# Mutating an antibody against a colicin D immunity domain protein

The target is a bacterial colicin D immunity protein domain-containing protein: MTDLQGFHNKVMNFMVKLRNENVFDDSLYDEIFGTLEIFVEEWKTQDSIPKETFIICLYLTDFLAGGSRFLSDEDNEKLENACNAVHELFTTLED

The starting antibody Fv, numbered sequentially along each chain: VH: EVQLVQSGAEVKKPGASVKVSCKASGYYFQVQEHHWVRQAPGQGLEWIGYILAPIGSTIYRRKFQGRVTMTADTSTSTVYMELSSLRSEDTAVYYCARGRFGLLYYALRYWGQGTLVTVSS VL: DVQVTQSPSSLSASVGDRVTITCRSSQSLLDSDGYDELSWYLHKPGKAPQLLIYEASNRASGVPDRFSGSGSGTDFTLTISSLQPEDFATYYCQQYSELPYTFGQGTKVEIK

A model of the two together, with the target as the first chain:
């Protein structure tokens, strides 16, 4: 779906900023999380999750979980909070 | 199996440019770090930089900034490194190598066969 | 930039010998999770470099068990327990703790 490709591109851009610029882009993260909330609600009514979206989400959670020596303590706290929020959102699929 | 196949040897004059290709085979071109490393005659290995395909984001070692350009063509699973304003000290074998994409840095697991670039008058 | 320095620059050995190569980093390569961000490569003329060891001590897939890596922090060792004729090559350590990636100057292993 076209909305899926836009979401994938946003996640990739967020990860590139973290990796190459050492920047946690709060605005971009908020867009990603809001879109993911919408997708999770849709997935609750479906038999499957698109394979490419699943792979991108695996990359995202891996990025959020690691911490980085190149980031401030404040920005690493943002990663930890984001990691917890994303994982908690995915667990709602059990509902 | 992952294979990286590079373009053939090049002979160039000082001041020219060279563009070396690296085609990935045996897998689909996904989010990957494509690094370039060179070895001048009698010297060790020197890292040049990387490109993140398919996004096109690059990081270049400072000494090459302004002379190196890396690009990716996802339709052919090929990355390119172009080095301009060539000097005799740019004579080297140029390798492409692939590393894992992640928050931190990783070892270079897959390597191309190398491309000899000779810069001579 | 993080510098890595190898010793020796070259050595001669016979088939069956135990060979050790050292690599010293200008700063600790140990990350907060306890992984050392150092790799070892084998390079033969006209061939692609081959990853032998990553994270200081993990053997890459398909690498014979005569190759082992050890050390932590700033001091690392590659050991070849019983040198084989195909191990005649130049060996490089490389740090991937930060950019730019940097390599040791290489150790040429020649068969006596």
């Amino acid at each position: 779906m076209t909305d899926l490709q836009g979401f994938h591109n946003k996640v990739m851009n967020f990860m590139v900023k973290l990796r190459n610029e050492n920047v946690f882009d709060d605005s971009l993260y908020d867009e990603i999380f809001g879109t993911l909330e919408i997708f999770v609600e849709e997935w609750k009514t479906q038999d499957s999750i698109p394979k490419e979206t699943f792979i991108i989400c695996l990359y995202l959670t891996d990025f959020l979980a690691g911490g980085s020596r190149f980031l401030s303590d404040e920005d690493n706290e943002k990663l930890e909070n984001a990691c917890n929020a994303v994982h908690e959102l995915f667990t709602t699929l059990e509902d | 199996e992952v294979q990286l196949v590079q373009s053939g040897a090049e002979v160039k004059k000082p001041g020219a440019s060279v563009k070396v290709s690296c085609k990935a085979s045996g897998y689909y071109f996904q989010v990957q770090e494509h690094h370039w490393v060179r070895q001048a005659p009698g010297q060790g290995l020197e890292w040049i930089g990387y490109i993140l395909a398919p996004i096109g984001s690059t990081i270049y070692r400072r000494k090459f900034q302004g002379r190196v350009t890396m690009t990716a063509d996802t339709s052919t699973s090929t990355v390119y490194m172009e080095l301009s304003s060539l000097r005799s000290e740019d004579t080297a074998v140029y390798y492409c190598a692939r590393g894992r994409f992640g928050l931190l840095y990783y070892a270079l697991r897959y390597w191309g066969q190398g491309t000899l670039v000779t810069v001579s008058s | 930039d993080v510098q890595v320095t190898q010793s020796p620059s070259s050595l001669s050995a016979s088939v069956g010998d135990r060979v050790t190569i050292t690599c010293r980093s200008s700063q600790s390569l140990l990350d907060s999770d306890g992984y050392d961000e150092l790799s070892w490569y084998l390079h033969k003329p006209g061939k692609a470099p081959q990853l032998l060891i990553y994270e200081a001590s993990n053997r890459a897939s398909g690498v014979p068990d005569r190759f082992s890596g050890s050390g932590s922090g700033t001091d690392f060792t590659l050991t070849i327990s019983s040198l084989q004729p195909e191990d005649f090559a130049t060996y490089y350590c490389q740090q991937y703790s930060e950019l730019p990636y940097t390599f040791g100057q290489g150790t040429k292993v020649e068969i006596k």

All structures and binding effects here are computed predictions, not measurements.

## 1. Heavy Glu33→Val + Leu103→Trp

Will heavy Glu33→Val + Leu103→Trp engage the target more strongly than the starting design, our first baseline? No, predicted binding is far weaker.

In the baseline, heavy Glu33 forms a salt bridge with target Arg19, while heavy Leu103 nestles against target Leu18, Phe63 and the Gly66–Ser68 loop. The mutant has no reliable pose. The lost charge, the bulky tryptophan or both could be responsible.

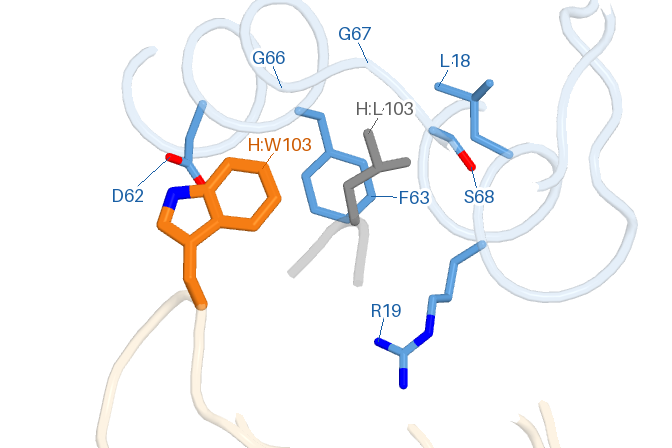
Heavy Leu103→Trp overlaid on the baseline pose near target Leu18 and Phe63, with the old side chain gray, the new one orange and target residues blue. Only one of the repeated predictions is pictured each time, with dashes for its possible hydrogen bonds; the text counts only contacts that most of the models share.

## 2. Heavy Glu33→Ala

True or false: heavy Glu33→Ala would cost the antibody some binding? True, and the predicted loss is large.

Alanine has neither the reach nor the charge to pair with target Arg19, and no convincing complex emerges. With only one residue changed, the salt bridge looks like an important anchor.

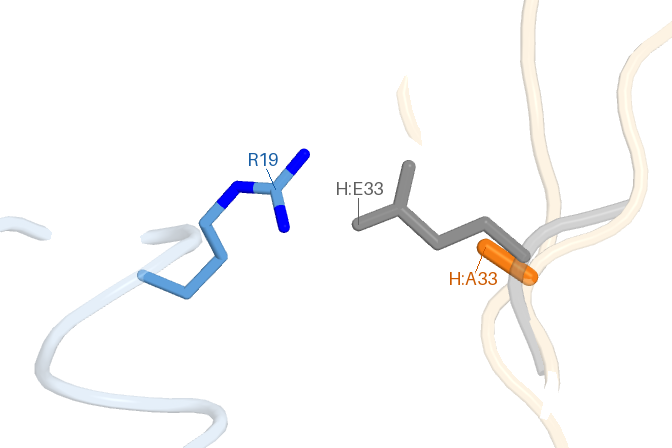
Heavy Glu33→Ala overlaid on the baseline pose beside target Arg19.

## 3. Heavy Phe101→Thr + Leu103→Tyr

Does heavy Phe101→Thr + Leu103→Tyr leave the target bound more firmly than the baseline does? No, far less firmly in the prediction.

Heavy Phe101, in CDR-H3, rests on target Met12, Met15 and Phe63. Small, polar threonine would cover this greasy patch poorly, though the mutant's placement is uncertain and the tyrosine may also contribute.

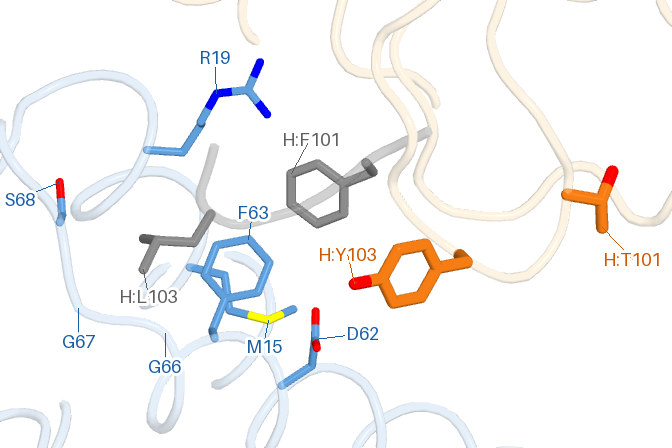
Heavy Phe101→Thr + Leu103→Tyr overlaid on the baseline pose near target Met15 and Phe63.

## 4. Heavy Gln32→Asp

Will heavy Gln32→Asp let the antibody engage the target more strongly? No, computed binding falls sharply.

Heavy Gln32, in CDR-H1, has no steady target contact, and the mutant cannot be placed reliably, so contacts do not explain the drop. A second negative charge beside heavy Glu33 might disturb the loop.

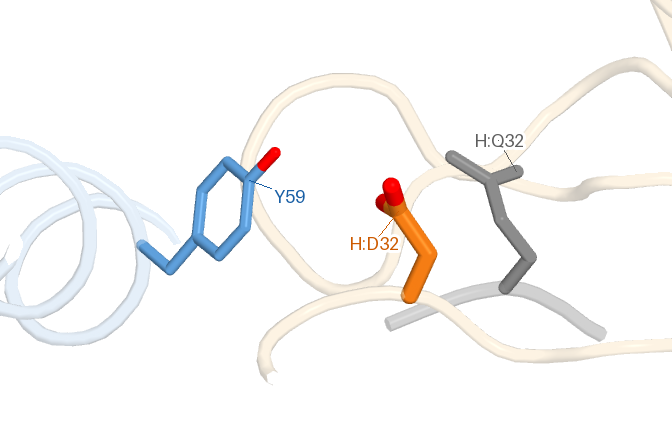
Heavy Gln32→Asp near target Tyr59.

## 5. Heavy Leu103→Tyr + light Glu37→Tyr

True or false: heavy Leu103→Tyr + light Glu37→Tyr would weaken binding? False; predicted binding stays about level, and the baseline stands.

Heavy Tyr103 lies against target Asp62, Phe63 and Gly66, while light Tyr37 only grazes target Arg69, where glutamate made a salt bridge. Gains elsewhere, including a hydrogen bond from heavy Tyr50 to target Arg19, may offset that loss.

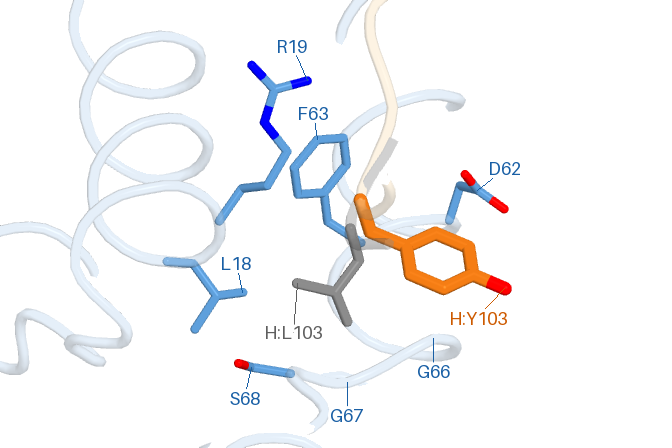
Heavy Leu103→Tyr among target Asp62, Phe63 and Gly66.

## 6. Heavy Gln30→Ile

Is the target held more firmly with heavy Gln30→Ile? Yes, the predicted hold is firmer, and this mutant becomes the baseline.

The glutamine had no lasting partner, whereas isoleucine leans on target Glu52, presumably along its carbon stem. Heavy Tyr50 and Phe101 also gain contacts with target Arg19, while heavy Ile59 leaves target Asn20 and heavy Leu104 leaves target Phe70. The benefit may come from this wider adjustment as well as the new contact.

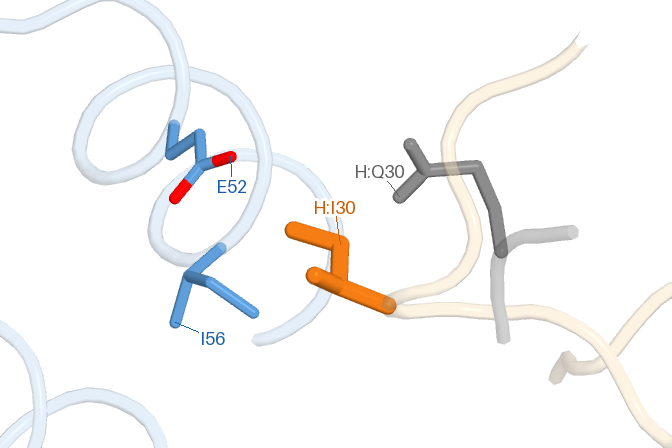
Heavy Gln30→Ile near target Glu52 and Ile56.

## 7. Heavy Ile55→His + Leu103→Lys

Will heavy Ile55→His + Leu103→Lys strengthen the interaction? No, modelled binding is about as strong, and neither mutation is kept.

Heavy His55 retains isoleucine's contact with target Met12 and hydrogen-bonds to target Asn13. Heavy Lys103 stays against target Asp62 and Phe63 and bonds to the backbone of target Ala65. Lysine's long carbon chain may stand in for leucine while its tip finds a polar partner.

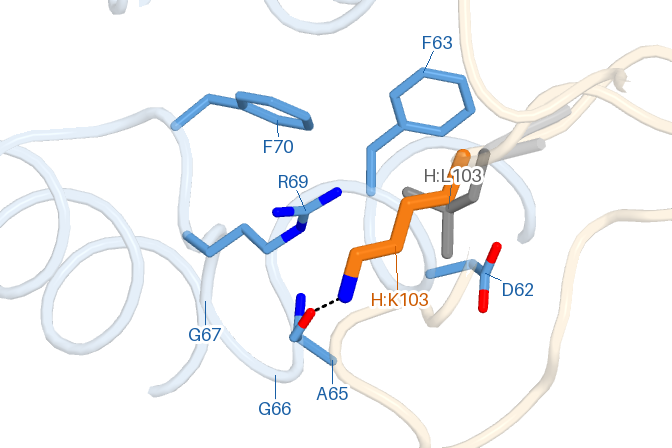
Heavy Leu103→Lys near target Asp62, Phe63 and Ala65.

## 8. Heavy Ser57→Val + Leu103→Gln

True or false: heavy Ser57→Val + Leu103→Gln would give up some binding? True, a great deal is predicted to go.

Heavy Ser57 only brushes target Val16, while heavy Leu103 in this baseline meets target Asp62, Phe63, Gly66 and Phe70. Branched valine could crowd CDR-H2, or glutamine could weaken hydrophobic packing. With two mutations and no dependable pose, the cause stays open.

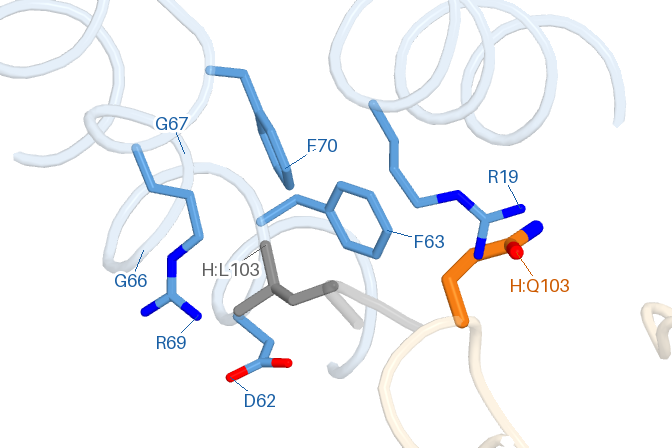
Heavy Leu103→Gln overlaid on the baseline pose near target Phe63 and Phe70.

## 9. Heavy Phe101→Tyr

Does heavy Phe101→Tyr give a firmer grip than the baseline? No, the computed grip is far weaker.

The phenylalanine is surrounded by target Met15, Val16, Arg19, Tyr59 and Phe63. Tyrosine adds only a hydroxyl, yet the complex no longer takes a clear shape. This mostly nonpolar pocket probably lacks the room or the hydrogen-bond partner that a hydroxyl needs.

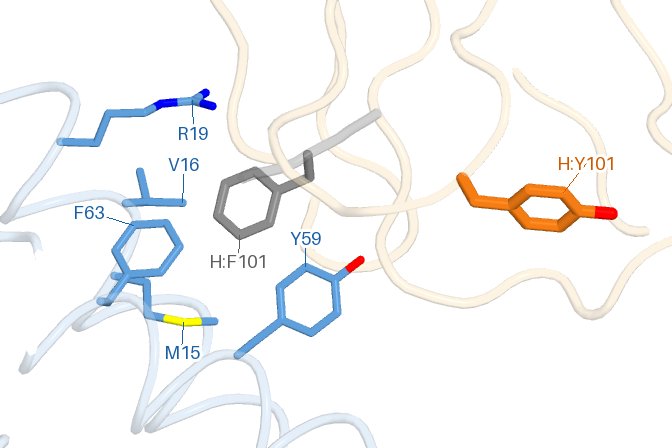
Heavy Phe101→Tyr overlaid on the baseline pose among target Met15, Tyr59 and Phe63.

## 10. Heavy Tyr28→Lys + Ser57→Pro

Will heavy Tyr28→Lys + Ser57→Pro make the antibody bind more strongly? No, it is expected to bind much less strongly.

Both original contacts are faint, heavy Tyr28 with target Lys51 and Glu52, and heavy Ser57 with target Val16. They explain little, and the mutant's pose is unresolved. Proline may distort CDR-H2, or the new lysine may repel target Lys51.

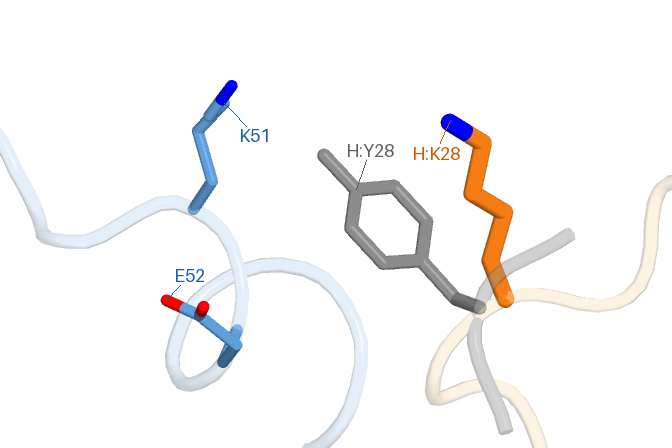
Heavy Tyr28→Lys near target Lys51 and Glu52.

## 11. Heavy Tyr50→Asp

True or false: heavy Tyr50→Asp would loosen the hold on the target? True, predicted binding drops steeply.

Heavy Tyr50 hydrogen-bonds to target Arg19 and Asn20. An acid near arginine sounds attractive, but no trustworthy pose results. Aspartate is probably too short to replace those bonds, and it removes a ring that may support neighbouring side chains.

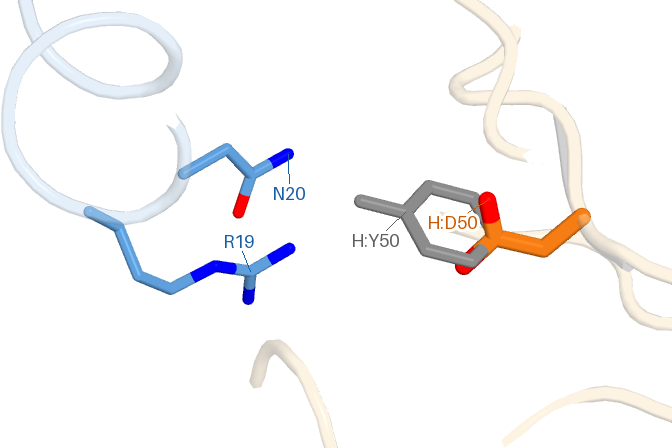
Heavy Tyr50→Asp overlaid on the baseline pose beside target Arg19 and Asn20.

## 12. Light Ser32→Tyr

Would light Ser32→Tyr leave the target more firmly bound? No, less firmly, as modelled.

The serine, in CDR-L1, skims target Arg69. Tyrosine reaches target Gly67, Ser68 and Asn76, but the pose shifts. Heavy Leu103 loses target Gly66 and Phe70, and heavy Leu104 loses its backbone hydrogen bond to target Arg19. New contacts at the edge seem to come at the centre's expense.

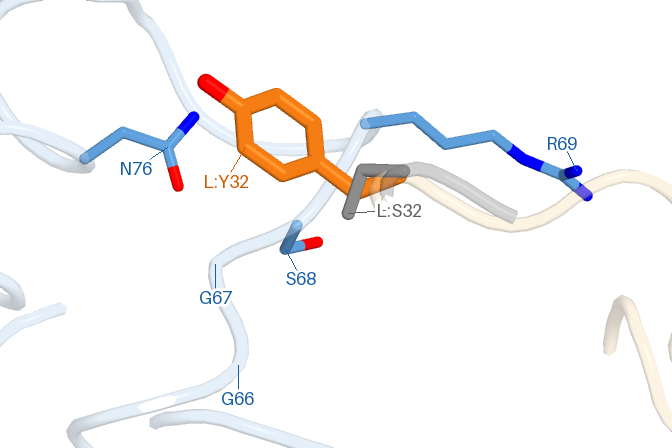
Light Ser32→Tyr near target Gly67, Ser68 and Asn76, with the baseline overlaid on the new pose.

## 13. Heavy Leu52→Asp + Phe101→His

Will heavy Leu52→Asp + Phe101→His improve engagement with the target? No, predicted engagement is far weaker.

Heavy Leu52 lightly touches target Val16, and heavy Phe101 fills the adjacent pocket. Both replacements bring polar groups to a largely hydrophobic surface, which may be why no credible pose appears. Their separate effects are unknown.

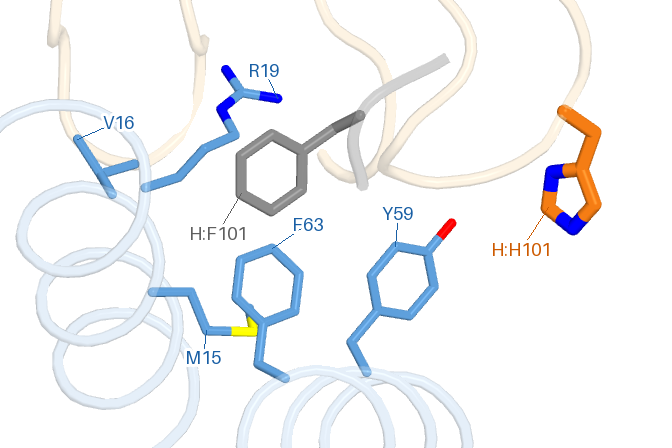
Heavy Phe101→His overlaid on the baseline pose near target Met15, Val16 and Phe63.

## 14. Light Ser32→Asp

True or false: light Ser32→Asp would sacrifice some binding? True, computed binding declines.

Aspartate turns a glancing contact with target Arg69 into a salt bridge. However, neighbouring light Asp33 loses its own bridge to that arginine, and heavy Leu103 loses target Phe70. The new acid appears to displace an existing partner instead of adding one.

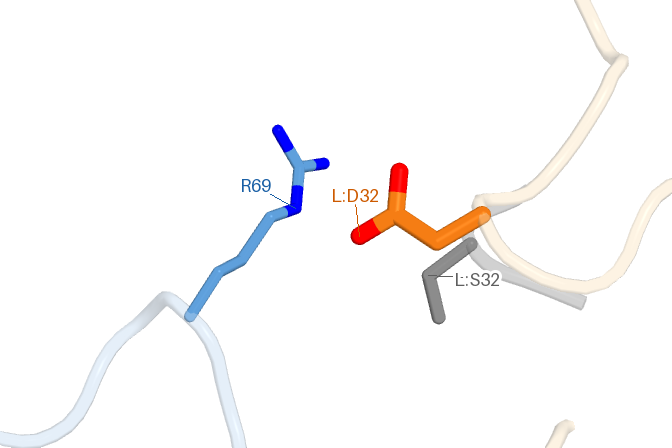
Light Ser32→Asp beside target Arg69.

## 15. Heavy Phe101→Gly + light Ser32→Asn

Does heavy Phe101→Gly + light Ser32→Asn hold the target more tightly than the baseline? No, far less tightly, according to the prediction.

Glycine removes the ring that sat among target Met15, Tyr59 and Phe63, and the mutant finds no well-defined pose. An emptied pocket is the likelier cause, though the asparagine near target Arg69 may share the blame.

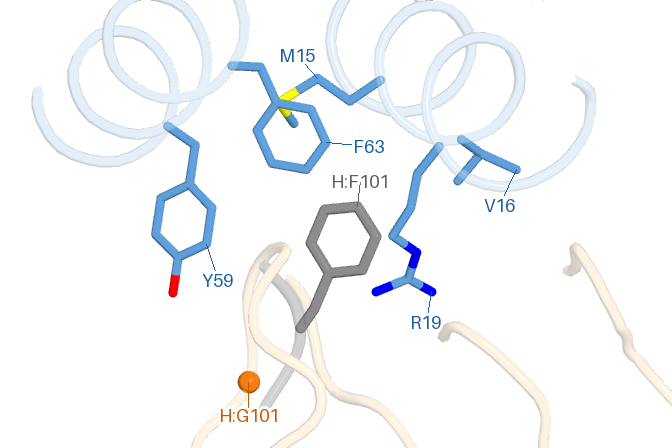
Heavy Phe101→Gly overlaid on the baseline pose among target Met15, Tyr59 and Phe63.

## 16. Heavy Leu52→Ile + Pro54→Gly

Will heavy Leu52→Ile + Pro54→Gly let the antibody engage more strongly? Yes, predicted binding strengthens, and both mutations join heavy Ile30 in the baseline.

Heavy Ile52 settles onto target Val16, which leucine only grazed, while heavy Gly54 gives up proline's contact with target Met12. The pose shifts: heavy Gln32 hydrogen-bonds to target Tyr59, heavy Ser57 and Ile59 meet target Asn20, and heavy Ile30 leaves target Glu52. Isoleucine's shape, glycine's flexibility or both may let CDR-H2 sit better.

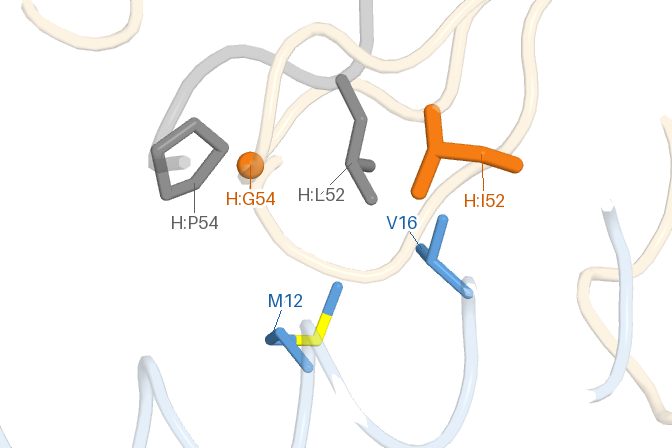
Heavy Leu52→Ile + Pro54→Gly near target Met12 and Val16.

## 17. Heavy Ile55→Thr

True or false: heavy Ile55→Thr would cost some binding? False; the antibody gains predicted binding, and the mutation enters the baseline.

Threonine touches target Met12 and Val16, just as isoleucine did. Heavy Ile30 now reaches target Met12 too, while heavy Ser57 loses its hydrogen bond to target Asn20. A smaller side chain may ease the fit, but the contacts offer no clear explanation.

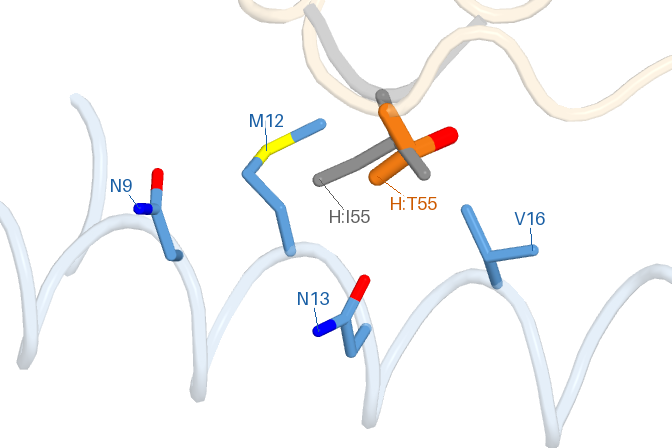
Heavy Ile55→Thr near target Met12, Asn13 and Val16.

## 18. Heavy Ser57→Trp

Is the target bound more firmly after heavy Ser57→Trp? No, modelled binding is far weaker, so the serine stays.

Serine only skirts target Val16 and Asn20, whereas tryptophan presses against both and reaches target Glu21. These added contacts do not account for the drop. The large ring may strain CDR-H2 or shield polar groups from water.

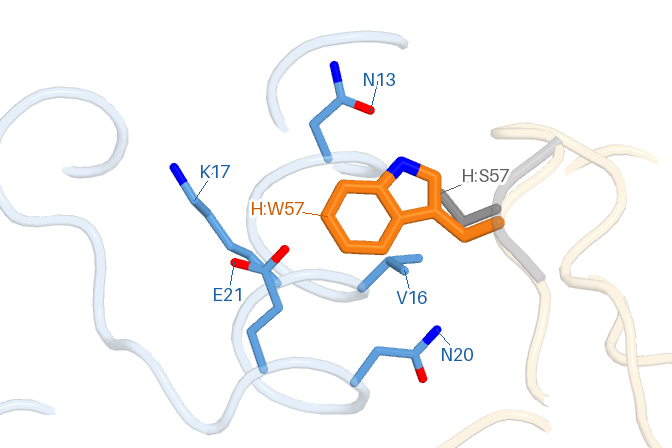
Heavy Ser57→Trp near target Val16, Asn20 and Glu21.

## What this target wants from a binder

The best design is mutant 17, which carries heavy Gln30→Ile + Leu52→Ile + Pro54→Gly + Ile55→Thr. Its interface is confidently modelled, and it is predicted to bind far better than the start.

Its sequence: VH: EVQLVQSGAEVKKPGASVKVSCKASGYYFIVQEHHWVRQAPGQGLEWIGYIIAGTGSTIYRRKFQGRVTMTADTSTSTVYMELSSLRSEDTAVYYCARGRFGLLYYALRYWGQGTLVTVSS VL: DVQVTQSPSSLSASVGDRVTITCRSSQSLLDSDGYDELSWYLHKPGKAPQLLIYEASNRASGVPDRFSGSGSGTDFTLTISSLQPEDFATYYCQQYSELPYTFGQGTKVEIK

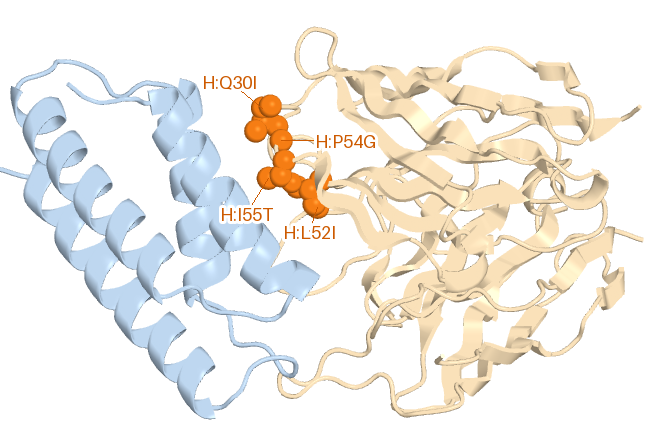
The final complex, with the target pale blue, the antibody pale orange and side chains that differ from the start as orange spheres.

The predictions favor a hydrophobic centre flanked by charge pairs. Heavy 101 wants phenylalanine against target Met12, Met15, Tyr59 and Phe63. Heavy 33 wants glutamate for target Arg19, and heavy 50 wants tyrosine for target Asn20. Further salt bridges join heavy Arg100 to target Asp62 and light Glu37 to target Arg69, though the latter appears replaceable. Leucine suits heavy 103 beside target Phe63, with tyrosine and lysine each tolerated in one pairing.

Around that centre, the predictions favor isoleucine at heavy 30, glutamine at heavy 32 facing target Tyr59, and modest side chains along the target's Met12–Asn20 helix: heavy Ile52 together with Gly54, plus Thr55 and Ser57.

They argue against replacing heavy Phe101 even with tyrosine, removing the charge at heavy 33, placing aspartate at heavy 32, heavy 50 or light 32, and adding a large ring at heavy 57 or light 32. Extra contacts at the rim do not by themselves improve predicted binding.